Minibinder design against a betaproteobacterial outer membrane beta-barrel protein

The target was an outer membrane protein beta-barrel domain-containing protein from Betaproteobacteria, possibly a single domain of it.

Target sequence: MLRHTARHLALSLSLATAAALLAPQAAAQGIGVRAGTNGVGGDIGWDVMPTLKARLGYSAGKTNFTVDDTSINYDGKLKLSQPALFLDFTPLGPFRITAGVIGGSSKVQVTGKPSGGNYVINGVTYSAAQIGTVTGELRAKNSVSPYLGVGYGNVSGLGVNFYIDLGVQATGGANATVNASCGSLSATDCTTLRSNLNAEAARLASRNSLKYYPIASIGLTVGF

Starting binder: MTKEEKEELEKEFMEIMIKFFRLQVKIQVNDDDPDEDEIEKLFREIAEKQLEVVKKAEEYEKQ

In silico complex, binder last:
């Protein structure tokens, strides 16, 4: 735990140090705000070379959602806190190819209640009454993730600029933890249910479709 | 860079944007498909195309 946190902090500091060493060569700099699927935030940007820009930013946000299923109703929360470093390749006007790294935390928290019937969890059958209320958390497996994308619009330059970013963050999958209120179950059977829920959630969280988080953002920069 | 080279790069940038849009839609709607290798394949194809376009643009700027 502490080793992973220190390693990710060291990587983030190394990337920031590299960007700082490049910043004195940039003639134009800018400050921007952005909003999108990764929340609301701001960035600072500078020119590294005529066709290569860098942005160092932070985005945060939370949103609530509800999913109705025939068997289970879910309430969920998406919480994001994401520092980021982007490199924009801009050889042709407003078109950009963007690569970057996104750090911090991304998580989804859900609460659901089975409505009835039986459910097979890790090979064991349970009734809705035995399960009770289920709570879960999905958290991005990598706390530092690569990003690839494209954009339109300028992220630097004198005056006010508008831009759009479209891309995907490769999160590496998700870690899942699940708990249940265990309605009518004994303490021993409840421990078994929670173990089975977490085994099932871990398999679902390792699916390829959870490796990628779509990002669509709009932004505004002021450059000088 | 020539006018023809600029038009080629613009077309390639637009194709990449369309591919990212399609990929984002697939991620959102096809989460539970057991044949979900297509998302990873598309992501890899886009990354390779982006690298090709970067290399091509750099070559055109040097001329």
């Amino acid at each position: 735990m502490l080793r992973h946190t220190a390693r990710h902090l060291a990587l983030s500091l190394s990337l920031a140090t590299a960007a700082a060493l490049l910043a004195p060569q940039a003639a134009a700099q800018g400050i921007g705000v952005r909003a999108g699927t990764n929340g609301v935030g701001g960035d600072i940007g500078w020119d590294v070379m005529p066709t290569l820009k860098a942005r160092l930013g932070y985005s945060a946000g939370k949103t609530n959602f509800t999913v109705d299923d025939t068997s289970i109703n879910y309430d969920g929360k998406l919480k994001l806190s994401q520092p980021a470093l982007f490199l924009d390749f801009t050889p042709l006007g407003p078109f950009r190819i963007t690569a970057g790294v996104i750090g911090g935390s991304s998580k989804v928290q859900v609460t659901g209640k089975p409505s009835g019937g039986n459910y097979v969890i890790n090979g064991v059958t349970y009734s809705a009454a035995q399960i009770g209320t289920v709570t879960g958390e999905l958290r991005a497996k990598n706390s530092v993730s690569p990003y690839l994308g494209v954009g339109y619009g300028n992220v630097s330059g004198l005056g006010v600029n508008f831009y759009i970013d479209l891309g995907v963050q490769a999160t590496g999958g998700a870690n899942a933890t699940v708990n249940a209120s265990c309605g009518s179950l004994s303490a021993t059977d409840c421990t078994t249910l929670r173990s089975n829920l977490n085994a099932e959630a871990a398999r679902l969280a390792s699916r390829n479709s959870l490796k990628y988080y779509p990002i669509a953002s709009i932004g505004l920069t002021v450059g000088f | 860079m020539t006018k023809e080279e600029k038009e080629e790069l613009e077309k390639e940038f637009m194709e990449i944007m369309i591919k990212f849009f399609r990929l984002q839609v697939k991620i959102q709607v096809n989460d539970d498909d057991p044949d979900e290798d297509e998302i990873e394949k598309l992501f890899r194809e886009i990354a390779e195309k982006q690298l090709e376009v970067v290399k091509k643009a750099e070559e055109y700027e040097k001329q």

The site was a largely hydrophobic stretch of strands, running from Phe89, Phe95 and Ile97 across Leu148 to Tyr152 and on to Leu166, Val168 and Pro214. Polar Arg207, Asn208 and Ser209 lay at one end. The 63-residue binder had two helices joined by a loop; below, residues numbered up to 63 are the binder's unless noted, and higher ones are the target's. All structures and binding changes came from a model's predictions, not from measurement. Each trial was compared with the baseline, the best design up to that point.

Trial 1. Where Q28A and Q50F were made, predicted affinity fell steeply. Gln28 had rested on target Pro214, while Gln50 had packed against Ile97 and hydrogen-bonded to the Gly149 backbone. Phenylalanine cannot make that bond, but the variant could not be placed reliably, so the cause remained uncertain.

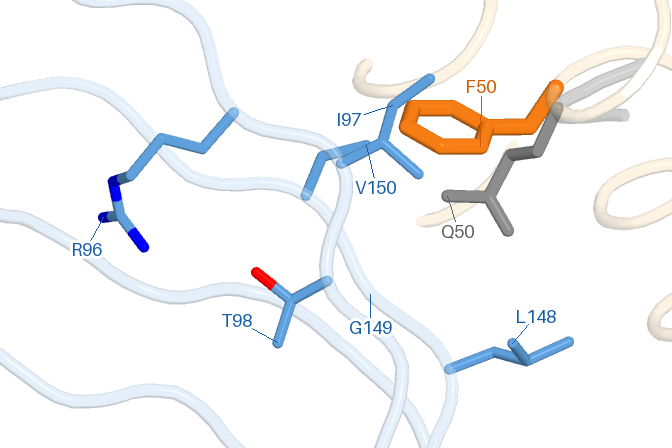
Q50F, laid onto the earlier pose, near target Ile97 and Gly149, with the old side chain gray, the new one orange and target residues blue. Throughout, dashed lines are the polar contacts of just the one model drawn; the text follows the consensus of the predictions, so the two can differ.

Trial 2. Introducing F13Y and E36P gave looser predicted binding. Tyr13 gained Val150 and a hydrogen bond to the Gly151 backbone but gave up Pro91 and Arg96, while Pro36 settled against Asn208. Along the first helix, Met14 and Phe20 lost some packing and Gln24 lost its bond to the Ile215 backbone, which may have outweighed the gains.

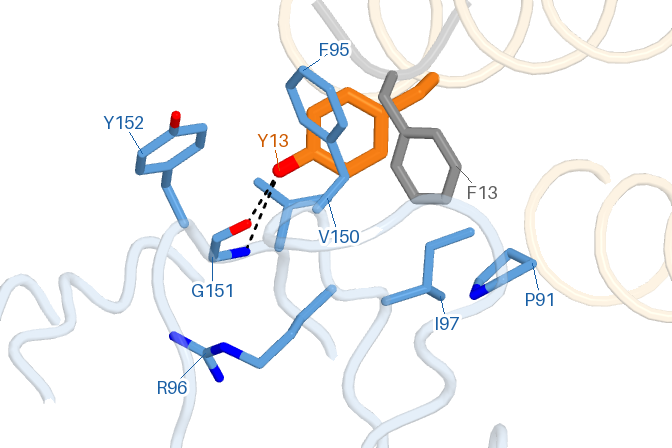
F13Y with target Pro91, Phe95, Ile97, Val150 and Gly151.

Trial 3. The I39H and V53M variant was expected to bind far less tightly than the baseline. Ile39 had lain against target Tyr212, and Val53 against Ile97. A polar ring or a longer chain might fit these hydrophobic spots poorly, but no dependable pose emerged to show either.

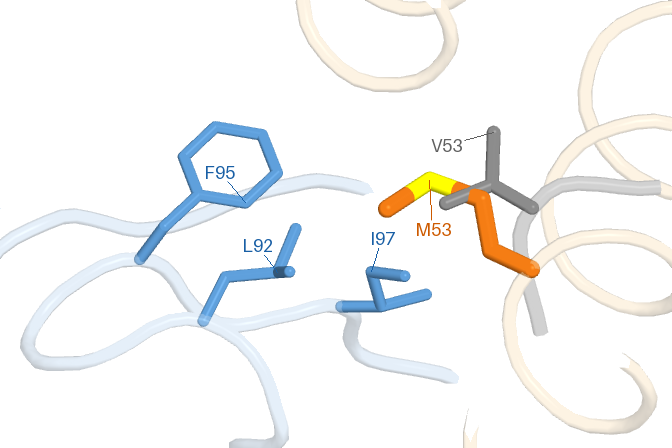
V53M near target Leu92, Phe95 and Ile97.

Trial 4. Where V54I was made, predicted affinity climbed. On the second helix, Val54 had reached only Phe89; isoleucine kept that contact and added Ile97. Its extra carbon probably filled space between the two hydrophobic side chains. Ile54 was carried forward.

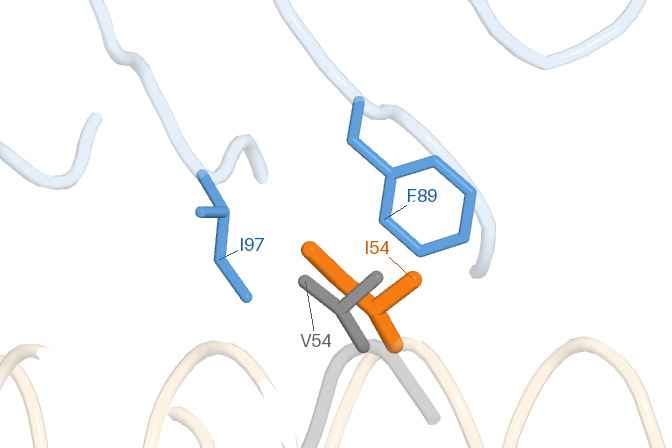
V54I with target Phe89 and Ile97.

Trial 5. With Q24S and Q50S, the model gave much looser binding. Gln24 had hydrogen-bonded to the Gly167 and Ile215 backbones, and Gln50 to that of Gly149. Both serines lost these bonds, presumably being too short. Ser24 only grazed Leu166 and Pro214, while Ser50 still met Ile97.

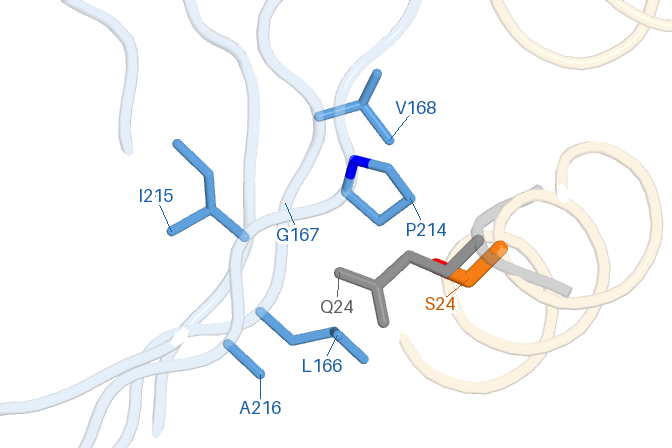
Q24S with target Leu166, Gly167, Pro214 and Ile215.

Trial 6. The Q24R and E40P variant was predicted to bind about as tightly as the baseline. Arg24 kept Pro214 but lost Leu166 and both backbone bonds, while Pro40 packed against Tyr212, which Glu40 had only brushed. Either the Gln24 bonds were dispensable or the new packing offset their loss.

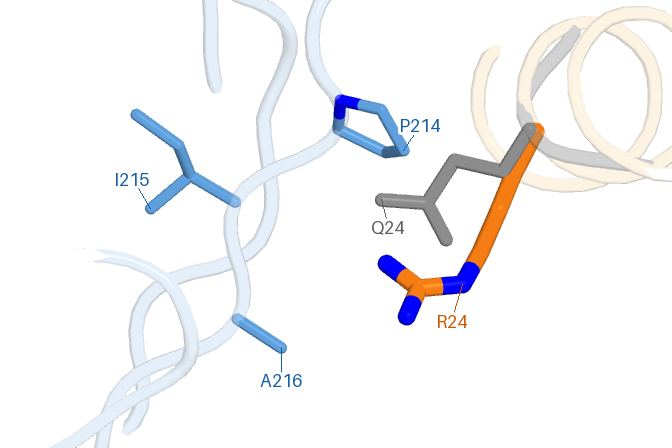
Q24R near target Pro214, Ile215 and Ala216, with the old binder laid onto the new pose.

Trial 7. Where Q24S and P34K were made, predicted affinity was preserved. Ser24 again lacked the backbone bonds. In the loop, Lys34 lost proline's contacts with Asn208 and Ser209, though Glu36 and Ile39 picked those residues up. This tolerance of Ser24 pointed to Q50S as the likelier problem in trial 5.

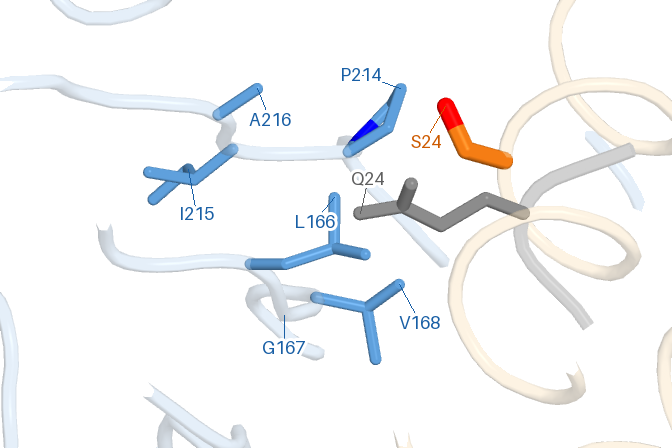
Q24S beside target Gly167, Pro214 and Ile215.

Trial 8. Introducing F21Y and E40D gave tighter predicted binding. Either ring at position 21 only skimmed Leu166. The shorter Asp40, however, hydrogen-bonded to Tyr212, and Asp33 gained a bond to Ser209. These polar contacts were a plausible cause, although neither substitution was tested alone. Both joined the baseline.

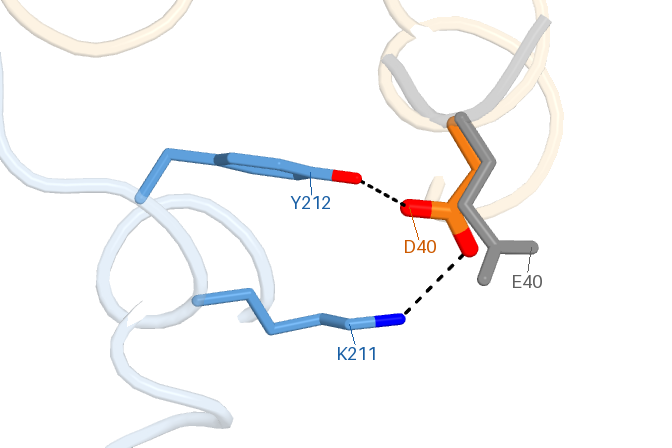
E40D with target Lys211 and Tyr212.

Trial 9. The Q24G and I54Y variant was expected to bind far more weakly. Gly24 made no lasting contact, and Tyr54 kept Phe89 but lost the Ile97 contact gained in trial 4. Tyrosine may have been too bulky there, and glycine may have loosened the first helix; their effects could not be separated.

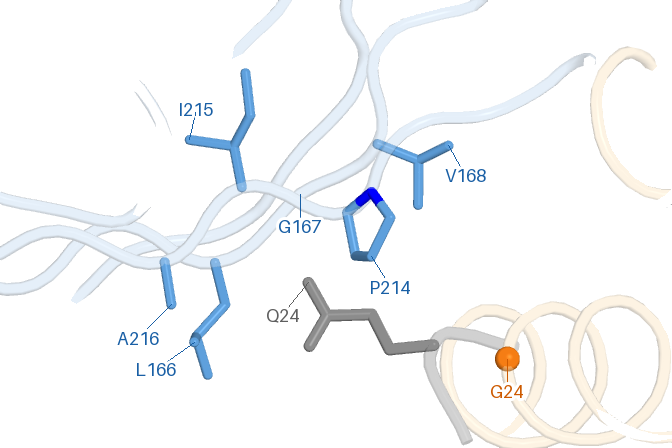
Q24G with target Leu166, Gly167, Pro214 and Ile215.

Trial 10. Where M14Y and D32S were made, predicted affinity held. Tyr14 packed against Phe95, which Met14 had only grazed in this baseline, and Ser32 stayed as marginal to Arg207 as Asp32 had been. Asp33 lost its bond to Ser209. The added aromatic contact brought no net gain, and neither substitution was kept.

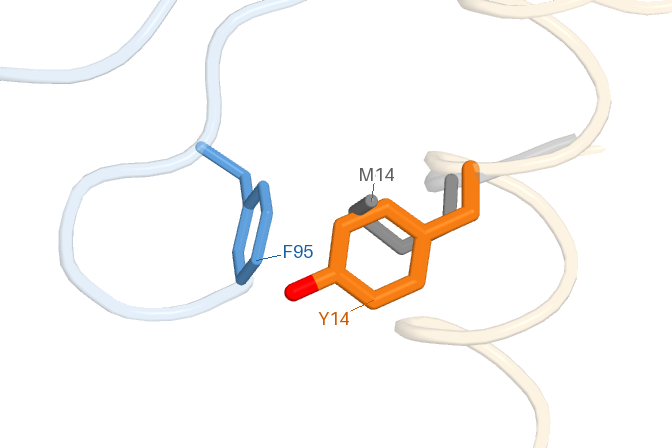
M14Y with target Phe95.

Trial 11. With Y21F and E61I, modelled binding was steady. Phe21 skimmed Leu166 as tyrosine had, Ile61 made fuller contact with Pro91 than glutamate had, and Asp33 lost contacts with Arg207 and Asn208. Tolerance of the reversion hinted that Asp40 had mattered more in trial 8. The baseline kept Tyr21.

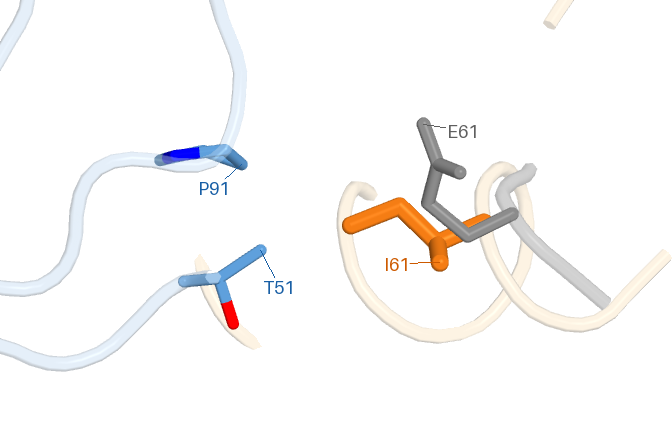
E61I with target Thr51 and Pro91.

Trial 12. The M17F and D33G variant was predicted to bind more tightly than the baseline. Met17 had packed only on Val150, whereas Phe17 spread across Phe95, Val150, Gly151 and Tyr152. Glycine's lack of a side chain probably left room on the target for the ring. Gly33 gave up aspartate's contacts with Arg207, Asn208 and Ser209, while Glu36 and Ile39 made new ones there. The ring was the likelier benefit, though it was not isolated. Both substitutions were carried forward.

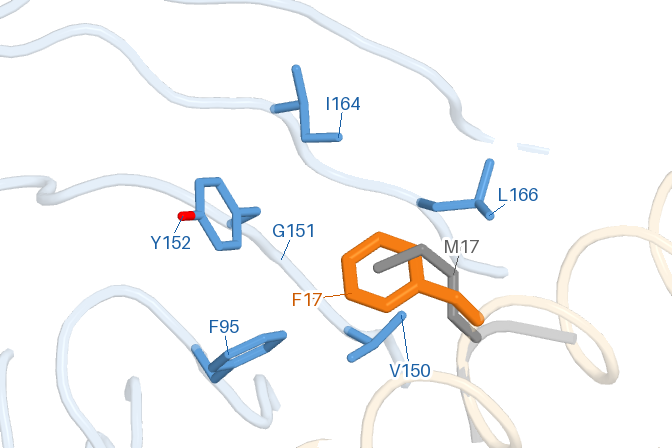
M17F with target Phe95, Val150, Gly151 and Tyr152.

Trial 13. Where E36L and Q50S were made, predicted affinity dropped sharply. Leu36 packed on Asn208 in place of a hydrogen bond from the Glu36 backbone. Ser50 kept Ile97 but lost Leu148 and the Gly149 bond, again suggesting that this position needed glutamine's reach.

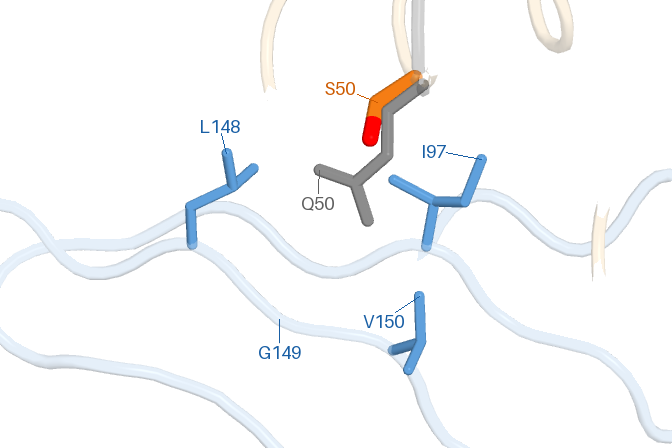
Q50S with target Ile97, Leu148 and Gly149.

Trial 14. Introducing E36R left predicted binding steady. Arg36 hydrogen-bonded to Asn208 through its own backbone, as Glu36 had, which would explain why reversing the side chain's charge mattered little. The baseline was unchanged.

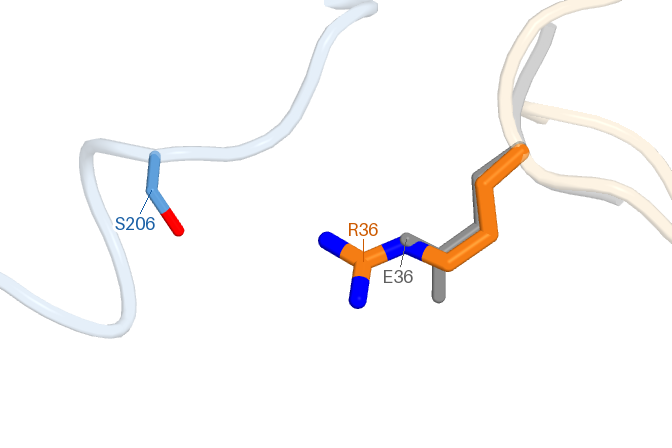
E36R near target Ser206.

Trial 15. The Q24S and Q50S variant, now on the newer baseline, was expected to bind far less tightly. As in trial 5, the serines lost the bonds to the Gly167, Ile215 and Gly149 backbones. The substitutions adopted since then did not compensate.

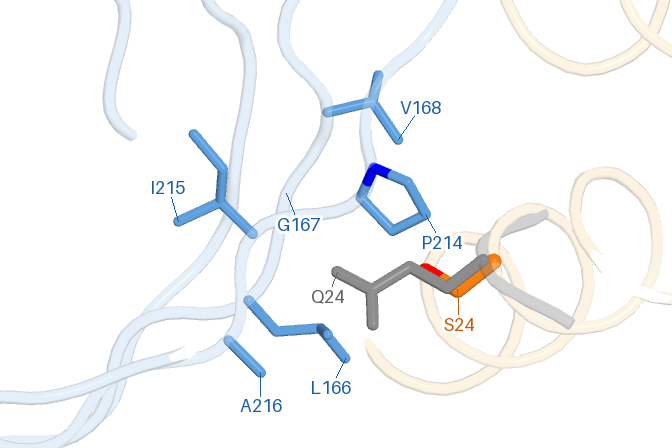
Q24S among target Leu166, Gly167, Val168 and Pro214.

Trial 16. Where Q24M and Q50S were made, predicted affinity fell a long way. Met24 packed broadly on Leu166, Pro214, Ile215 and Ala216 but made no hydrogen bonds, and Ser50 again missed Leu148 and Gly149. Extra hydrophobic contact at position 24 did not rescue a design lacking Gln50.

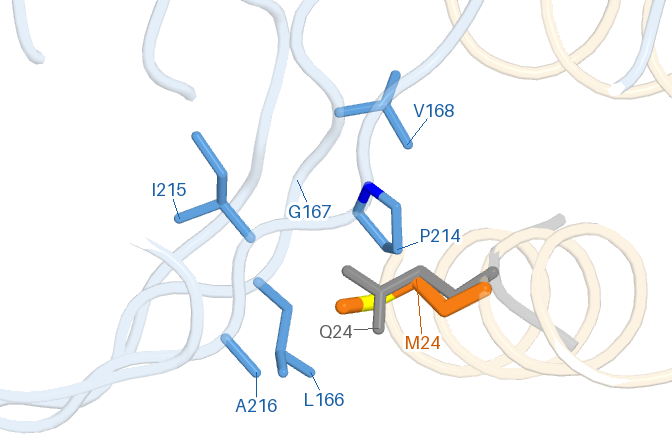
Q24M with target Leu166, Pro214, Ile215 and Ala216.

Trial 17. With A57G, modelled binding stayed about the same. Losing the methyl group left only glancing contact with Phe89 and Pro91. Glu58 reached Phe89, Leu9 met Leu92 and Glu61 met the target's Thr51, perhaps making up the difference. The substitution was not kept.

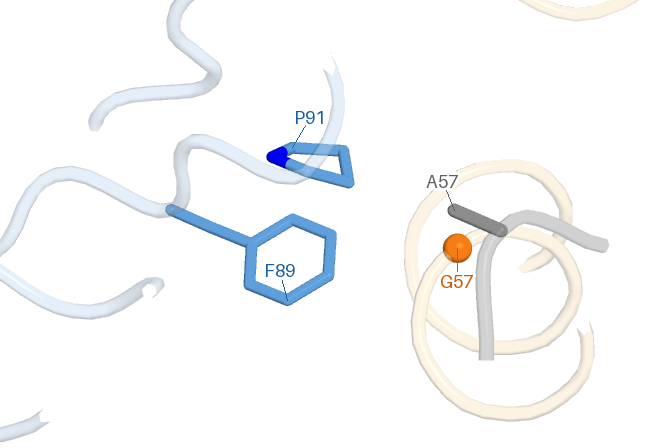
A57G with target Phe89 and Pro91.

The best design came from trial 12 and carried M17F, F21Y, D33G, E40D and V54I. It was predicted to bind far more tightly than the starting binder, with a confidently modelled interface.

Final sequence: MTKEEKEELEKEFMEIFIKFYRLQVKIQVNDDGPDEDEIDKLFREIAEKQLEVIKKAEEYEKQ

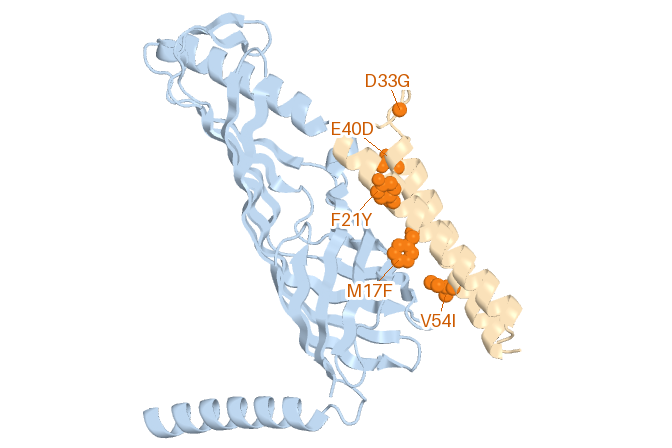
The final complex, with the target pale blue, the binder pale orange and side chains that differ from the start as orange spheres.

The predictions favored broad hydrophobic cover of the target's strands. Phe13, Phe17 and Phe20 supplied it from the first helix, and Ile39, Phe43, Val53 and Ile54 from the second. Isoleucine at 54, bridging target Phe89 and Ile97, was the only gain traced to a single substitution.

Among polar residues, the predictions most favored keeping Gln50, which reached the Gly149 backbone. Every variant replacing it fared far worse, though each carried a second change. They also favored a short acid at 40, which in the final design bonded to target Asn208 and Tyr212 and formed a salt bridge with Lys211. Position 24 accepted serine or arginine in some pairings despite losing its hydrogen bonds, and the loop and position 57 were fairly forgiving.

The predictions argued against serine or phenylalanine at 50, and against pairing Tyr13 with Pro36, His39 with Met53, or Gly24 with Tyr54.